The target is a Kazal-like domain-containing protein from Sophophora.

Target sequence: MHMLLNVLLVSLVLGQVSARCPERCPDTEEVVWARSPFCNAYRNKCYFDKAKCQNPELTITSKFECQKYCATSCGAVYQPTGGIYNGVLKKFSNECEKLAHSCITGETFVDI

Starting minibinder sequence: GEGQQEYDQYWYYFYYYFYYFLNVDASAEEVEEQFKQEVKNPEMQEMFQEMAERLEEARRQGASREELRRIFHQFMDEMFERFVLA

Structure prediction before any mutation:
């Protein structure tokens, strides 16, 4: 009798876990390749999850398949952004160029 | 052009200062000293000093890394507006 109620309560609690968009990500390099439709390389799963929150169509794929779809041209918008890779700061004219560089090279940046 | 080179120099100094400010204080002091020696623009000298003072005060008051980032980026936005948008 009351055993059945306890089983239902446990099931309801387990069903309520939901993902949240991460705001901060660790610096570990465990690259995740994903596209929608352009390919991007993300420094780790946390960076991918953050991107997927803003673009739900983003889909994990292999490096080889993803790199067929790296962006080849970016607009001439000048909104500089930077990042750290192996302790070296690099500046890009805009986010598109930063993402294209990461896609082509596999170098993924730590946010500052 | 010459304006782009000047903006790039300031951009790198401010970014490296902040990176070292968060991680290795002695290296941030070296960036600050090099900036004072090599950058002659008095408005940029004042802006850099104001940024450094604001970051130090905030850290002394227990500001989080996120709060420190907000302060840093406010100064980067001001620099962009002065040298790129103006």

All structures and binding effects here are computed predictions, not laboratory measurements.

## Candidate 1: W11S and R69V

If we introduce W11S and R69V, should we expect the binder to improve? No, expect a steep decline from the starting design, which remains our baseline.

In the binder's first helix, W11 lies against target T81, G82, L89 and K91, while R69 in the fourth helix rests on target I112. The edited binder cannot be placed reliably. Serine probably leaves much of the tryptophan's broad footprint empty, though R69V may share the blame.

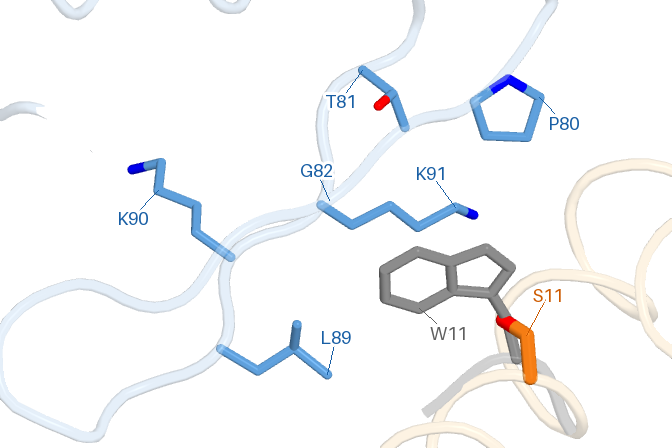
W11S on the earlier pose, with the old side chain gray, the new one orange and target residues, including T81, G82, L89 and K91, blue. Each close-up shows one of several predicted models, with close polar atoms joined by dashes; only those that persist from model to model count as bonds in the text.

## Candidate 2: W11Y and Y15K

W11Y with Y15K: good idea or bad idea for binding? Bad idea; predicted binding drops sharply.

These binder positions sit one helical turn apart and both touch target L89, with Y15 also reaching target I112. No dependable pose emerges after the edits. Tyrosine offers a smaller ring than tryptophan, and lysine brings a charge to two greasy side chains, so either could spoil the fit.

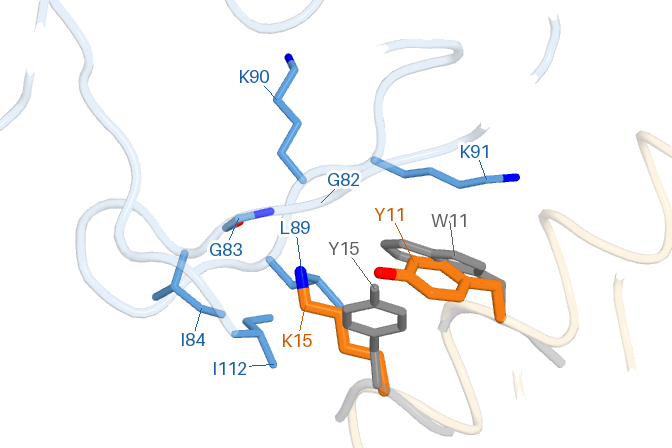
W11Y and Y15K on the earlier pose, near target G82, L89, K91 and I112.

## Candidate 3: Y7A and Y15H

Is the Y7A, Y15H variant going to bind the target worse? Yes, it is predicted to be worse.

Binder Y7, in the first helix, leans on target P80, a familiar pairing of aromatic ring and proline. Alanine removes that ring, and histidine offers target L89 and I112 a smaller, more polar partner than Y15. Lost hydrophobic contact is plausible, but the new arrangement is too uncertain to confirm it.

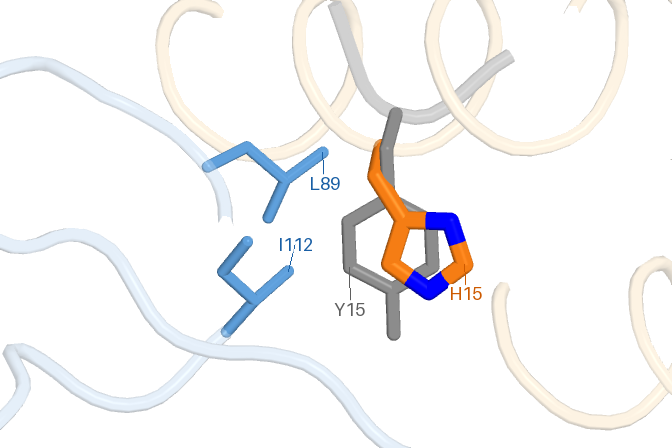
Y15H beside target L89 and I112.

## Candidate 4: Y19T and R69Q

Does pairing Y19T with R69Q improve binding, or is it a liability? It's a major liability in the prediction.

Farther along the binder's first helix, Y19 covers target I84, which a short threonine may struggle to reach. Glutamine shortens and neutralizes the side chain that meets target I112. With no trustworthy structure for this candidate, the two effects cannot be separated.

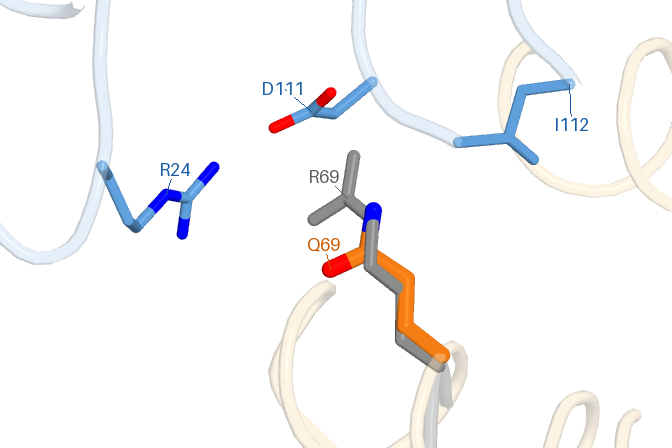
R69Q on the earlier pose, with target R24, D111 and I112.

## Candidate 5: Q4R and R69K

Does the Q4R, R69K variant gain or lose affinity for the target? It gains predicted affinity, and both edits enter the baseline.

Near the binder's N-terminus, Q4 touches and hydrogen-bonds to target Y78; R4 keeps the contact without the bond. Binder K69 only grazes target I112, where arginine sat snugly, and binder E66 now meets target E23. These mixed changes do not readily explain the gain.

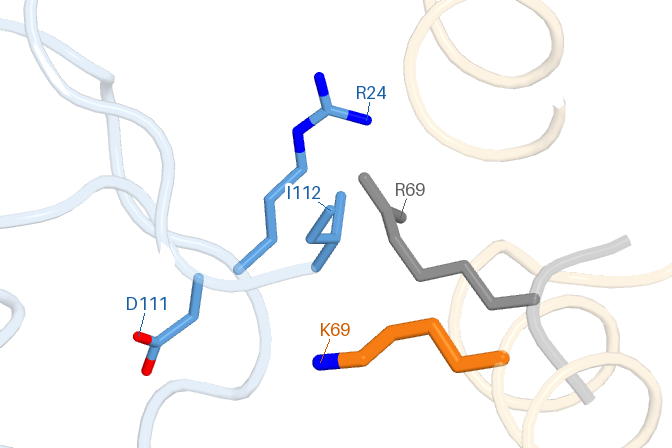
R69K near target R24, D111 and I112.

## Candidate 6: E66K and F80R

Is E66K plus F80R deleterious to binding? Yes, it is computed to be severely deleterious.

Both edits fall in the binder's fourth helix, where E66 touches target E23 and F80 nestles against target Y78 and P80. Lysine looks like a reasonable neighbor for a glutamate, whereas arginine puts a charge against two rings. That makes F80R the likelier culprit, although the candidate has no clear docking position to check.

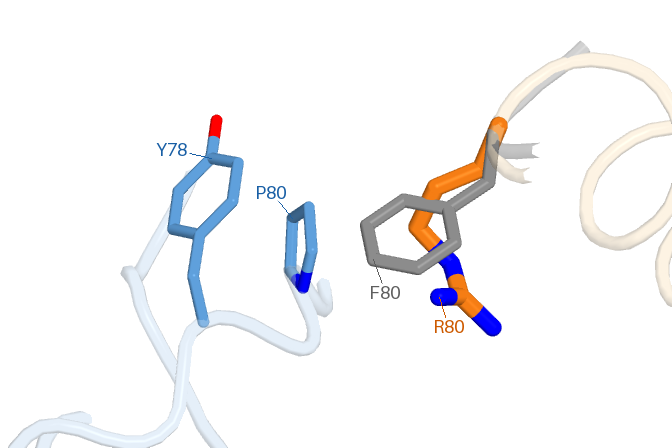
F80R on the earlier pose, beside target Y78 and P80.

## Candidate 7: Y7F and R65Y

If we introduce Y7F and R65Y, should we expect the binder to improve? Yes, improvement is expected, and the baseline takes on both.

Binder F7 keeps the contact with target P80 and adds target Y78. In the fourth helix, binder R65 held its positive charge close to target R24; Y65 instead lies along both target E23 and R24. Binder L22 also picks up target I112. Relief of charge repulsion may help, as may the wider contact at position 7.

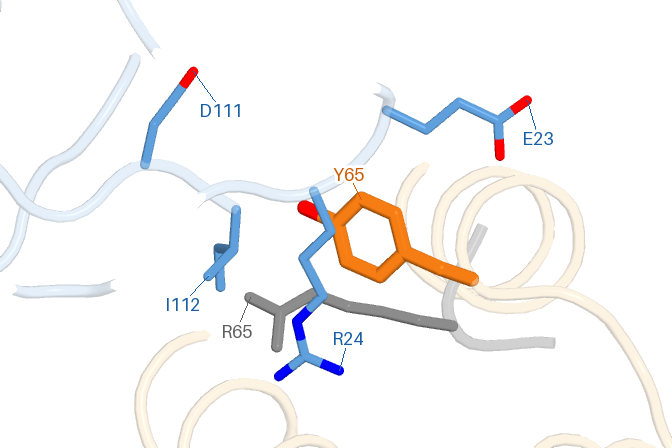
R65Y among target E23, R24, D111 and I112.

## Candidate 8: E32K and Y65R

How about E32K with Y65R: good idea or bad? Bad idea; modelled binding drops.

Binder position 32, in the second helix, makes no lasting target contact as either residue. Returning to R65 gives up the contact with target E23 and restores the like-charge encounter with target R24. This supports a preference for tyrosine, though an indirect effect of E32K remains possible.

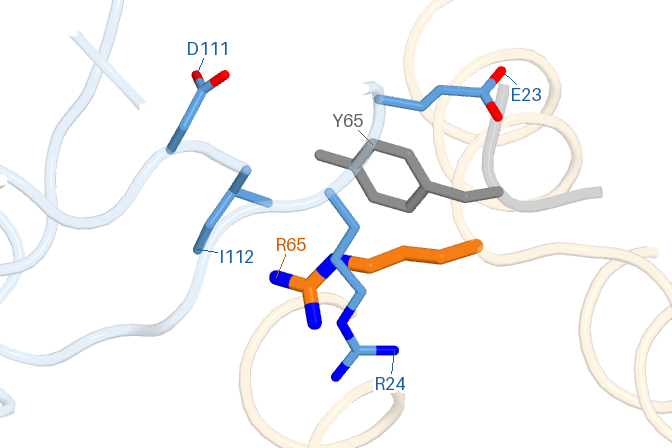
Y65R with target E23, R24, D111 and I112.

## Candidate 9: D8N and F18A

Is the D8N, F18A variant going to bind worse? Yes, much worse, according to the prediction.

In the binder's first helix, N8 trades aspartate's salt bridge to target K91 for hydrogen bonds to target Y78 and K91. A18 hardly reaches target I112, which F18 covered. Elsewhere, binder F7 leaves target Y78, and binder Y16 loses both its contact with target L89 and its hydrogen bond to that residue's backbone.

Binder F72 gains target I112, and binder E66 forms a salt bridge with target K50, although binder K69 also nears that positive charge. These fourth-helix contacts apparently cannot make up for a loosened first helix.

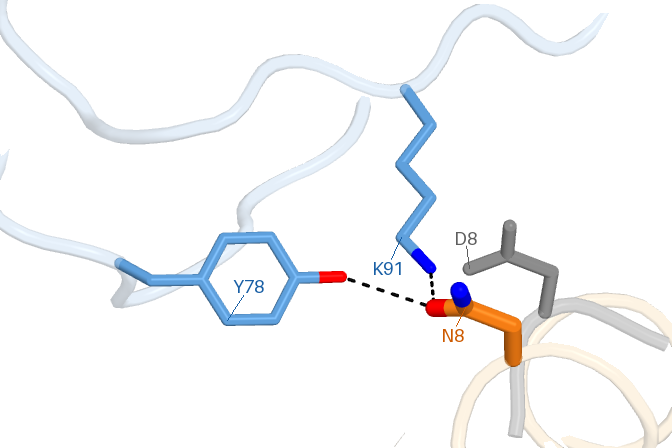
D8N beside target Y78 and K91.

## Candidate 10: D8P and W11L

Do D8P and W11L improve binding, or are they a liability? They're a serious predicted liability.

Proline removes the charge that pairs with target K91 and tends to disrupt helices. Leucine is hydrophobic, but probably too small to span target T81, G82, L89 and K91 as binder W11 does. Either could explain why no convincing complex emerges.

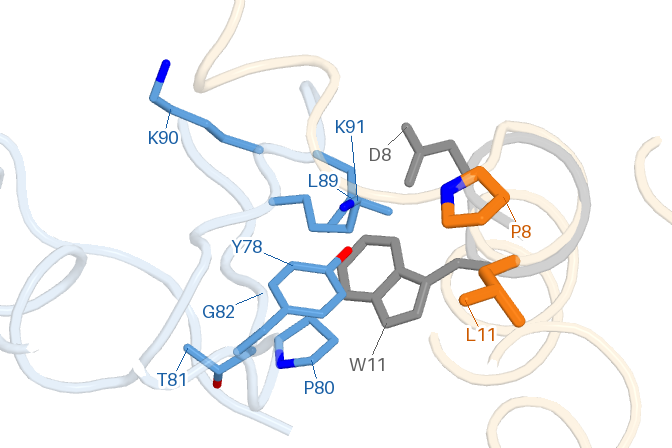
D8P and W11L on the earlier pose, near target Y78, G82, L89 and K91.

## Candidate 11: F7L and D8F

Does the F7L, D8F variant gain or lose affinity? It loses a great deal of computed affinity.

Leucine replaces the binder ring that sits against target Y78 and P80, and phenylalanine puts uncharged bulk where binder D8 paired with target K91. The new contacts are unresolved. All three replacements of D8 accompany large losses, suggesting that the salt bridge matters, though each comes with a second edit.

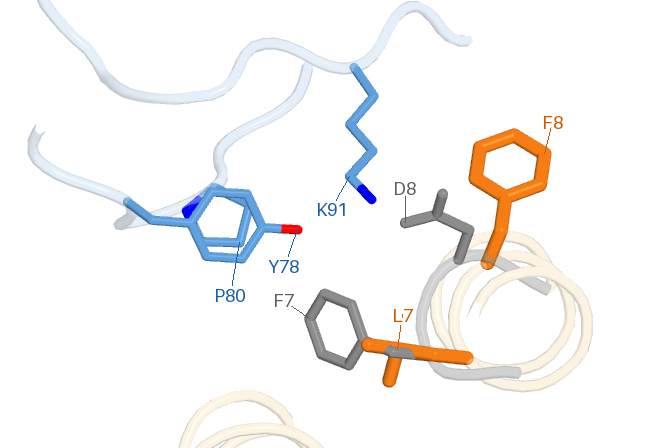
F7L and D8F with target Y78, P80 and K91.

## Candidate 12: Y19A and L22F

Is Y19A with L22F deleterious to binding? Yes, strongly so in the model.

In the baseline, binder Y19 spans target I84 and I112. One turn along, L22 touches target I112 and makes a backbone hydrogen bond with target R24. Alanine could leave a hollow that a bulkier ring at position 22 cannot fill, but the candidate's placement is too doubtful to tell.

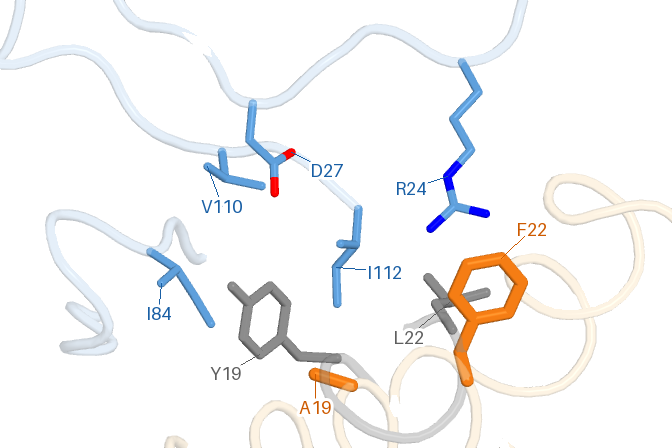
Y19A and L22F on the earlier pose, near target R24, I84 and I112.

## Candidate 13: Y16F and Y19K

Should we expect Y16F and Y19K to improve the binder? No, expect a large decline.

Binder Y16 rests on target L89 and hydrogen-bonds to its backbone; phenylalanine keeps the ring but lacks the hydroxyl. Lysine at position 19 offers a charge to the nonpolar target I84 and I112. No reliable pose results, and either a lost polar anchor or poorer hydrophobic cover could be responsible.

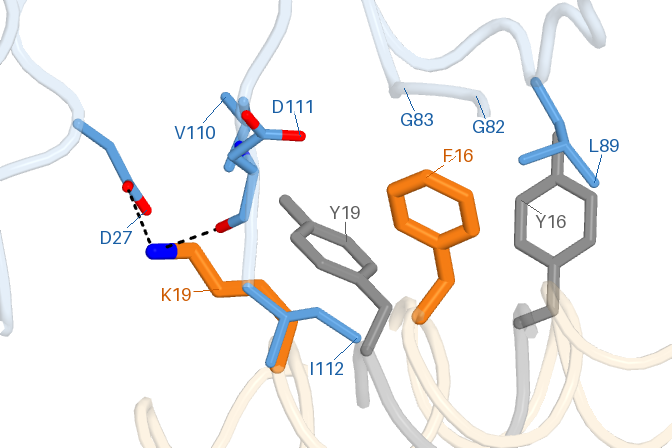
Y16F and Y19K with target residues including D27, L89 and I112.

## Candidate 14: L22E and K69L

L22E and K69L: good idea or bad idea? Bad idea; binding is predicted to fall.

Binder E22 forms a salt bridge with target R24, but gives up the backbone hydrogen bond to it and the contact with target I112. Binder L69 touches that isoleucine, as K69 does in the current baseline, and binder F72 joins in. The new ion pair may not repay the loss of leucine at 22 or of positive charge at 69.

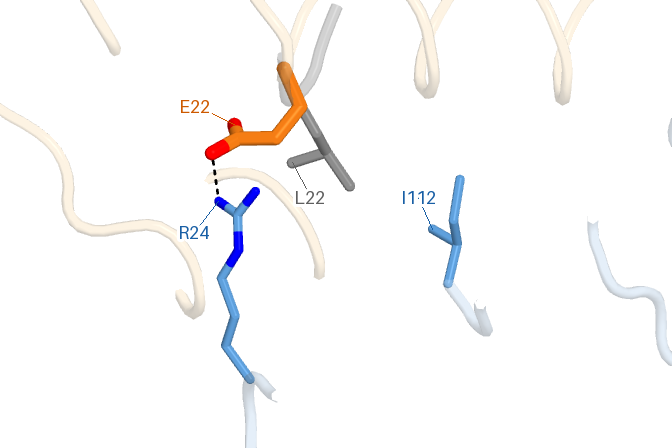
L22E beside target R24 and I112.

## Candidate 15: N23S and Y65F

Will the N23S, Y65F variant bind the target worse? Yes, the prediction is far worse.

Binder N23, in the first helix, only brushes target R24, and F65 retains the ring that Y65 lays against target E23 and R24. Even so, the candidate finds no well-defined position. The tyrosine hydroxyl may matter, but the baseline's contacts do not explain so large a loss.

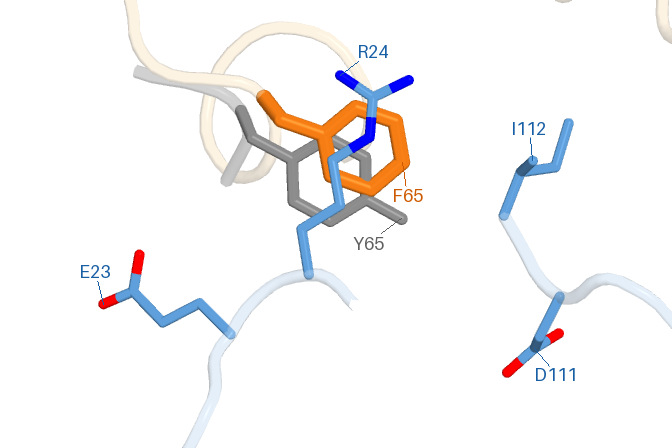
Y65F on the earlier pose, with target E23, R24, D111 and I112.

## Candidate 16: R4W and Y65D

Does R4W with Y65D improve binding, or is it a liability? It's computed to be a heavy liability.

Binder W4 touches target Y78, as R4 did. D65 gains a salt bridge to target R24 but sacrifices the ring's contact with target E23 and R24. Binder F7 and V84 also lose target Y78, and binder L22 loses target I112. Again, pairing a charge with the target's arginine seems a poor exchange for close packing.

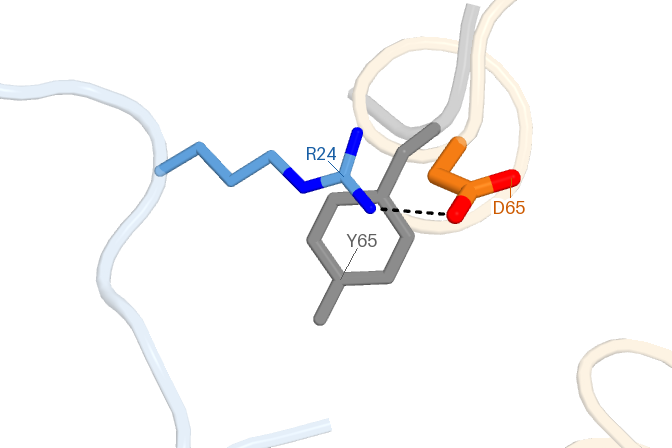
Y65D beside target R24, with the old binder laid onto the new pose.

## Candidate 17: Y12W and E66S

Does the Y12W, E66S variant gain or lose affinity? It gains modelled affinity and becomes the baseline.

In the first helix, binder Y12 lay against target L89 and K91, whereas W12 merely skims the leucine. S66 removes a negative charge near target E23 and makes a backbone hydrogen bond with it. Further hydrogen bonds link binder D8 to target Y78, binder S64 to target E23, and binder Y65 to the backbone of target D111.

Binder F7 loses target Y78, and binder W11 loses target T81. Reduced repulsion and the added bonds plausibly outweigh this, though neither edit can be credited alone.

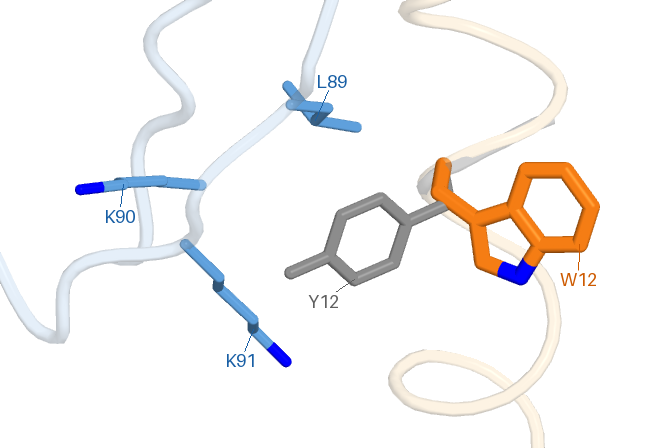
Y12W near target L89, K90 and K91.

## What this target wants

Candidate 17 is the best design overall. It carries Q4R, Y7F, Y12W, R65Y, E66S and R69K, has a confidently modelled interface, and is predicted to bind far better than the start.

Final sequence: GEGRQEFDQYWWYFYYYFYYFLNVDASAEEVEEQFKQEVKNPEMQEMFQEMAERLEEARRQGASYSELKRIFHQFMDEMFERFVLA

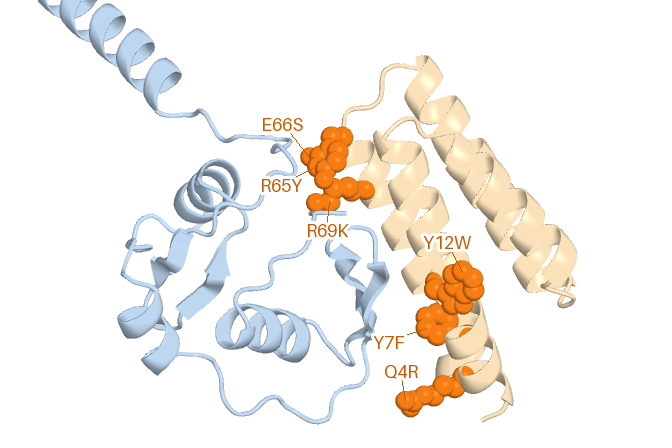
The final complex, with the target pale blue, the binder pale orange and side chains that differ from the start as orange spheres.

Because the edits come in pairs, preferences at single positions are inferences. The predictions favor an aromatic face on the binder's first helix: F7 on target P80, W11 across target G82, L89 and K91, and Y15 and Y16 on target L89, with hydrogen bonds to the target backbone. Binder Y15, F18, Y19 and L22 give target I112 large hydrophobic neighbors, and Y19 also covers target I84. An aspartate at binder position 8 supplies the salt bridge to target K91.

On the fourth helix, they favor tyrosine at 65 and a small, neutral polar residue at 66, facing the target loop that holds E23 and R24. Lysine at 69 touches target I112 and pairs with target D111, despite lying near target K50. Binder H73, never edited, hydrogen-bonds to the backbone of target I112, while nonpolar F80 and V84 join binder R4 around target Y78.

The predictions argue against shrinking or charging the central aromatics, removing D8, dropping the hydroxyls of binder Y16 or Y65, and placing like charges beside target E23 or R24. They favor keeping close packing at binder positions 22 and 65 over trading it for a salt bridge to target R24.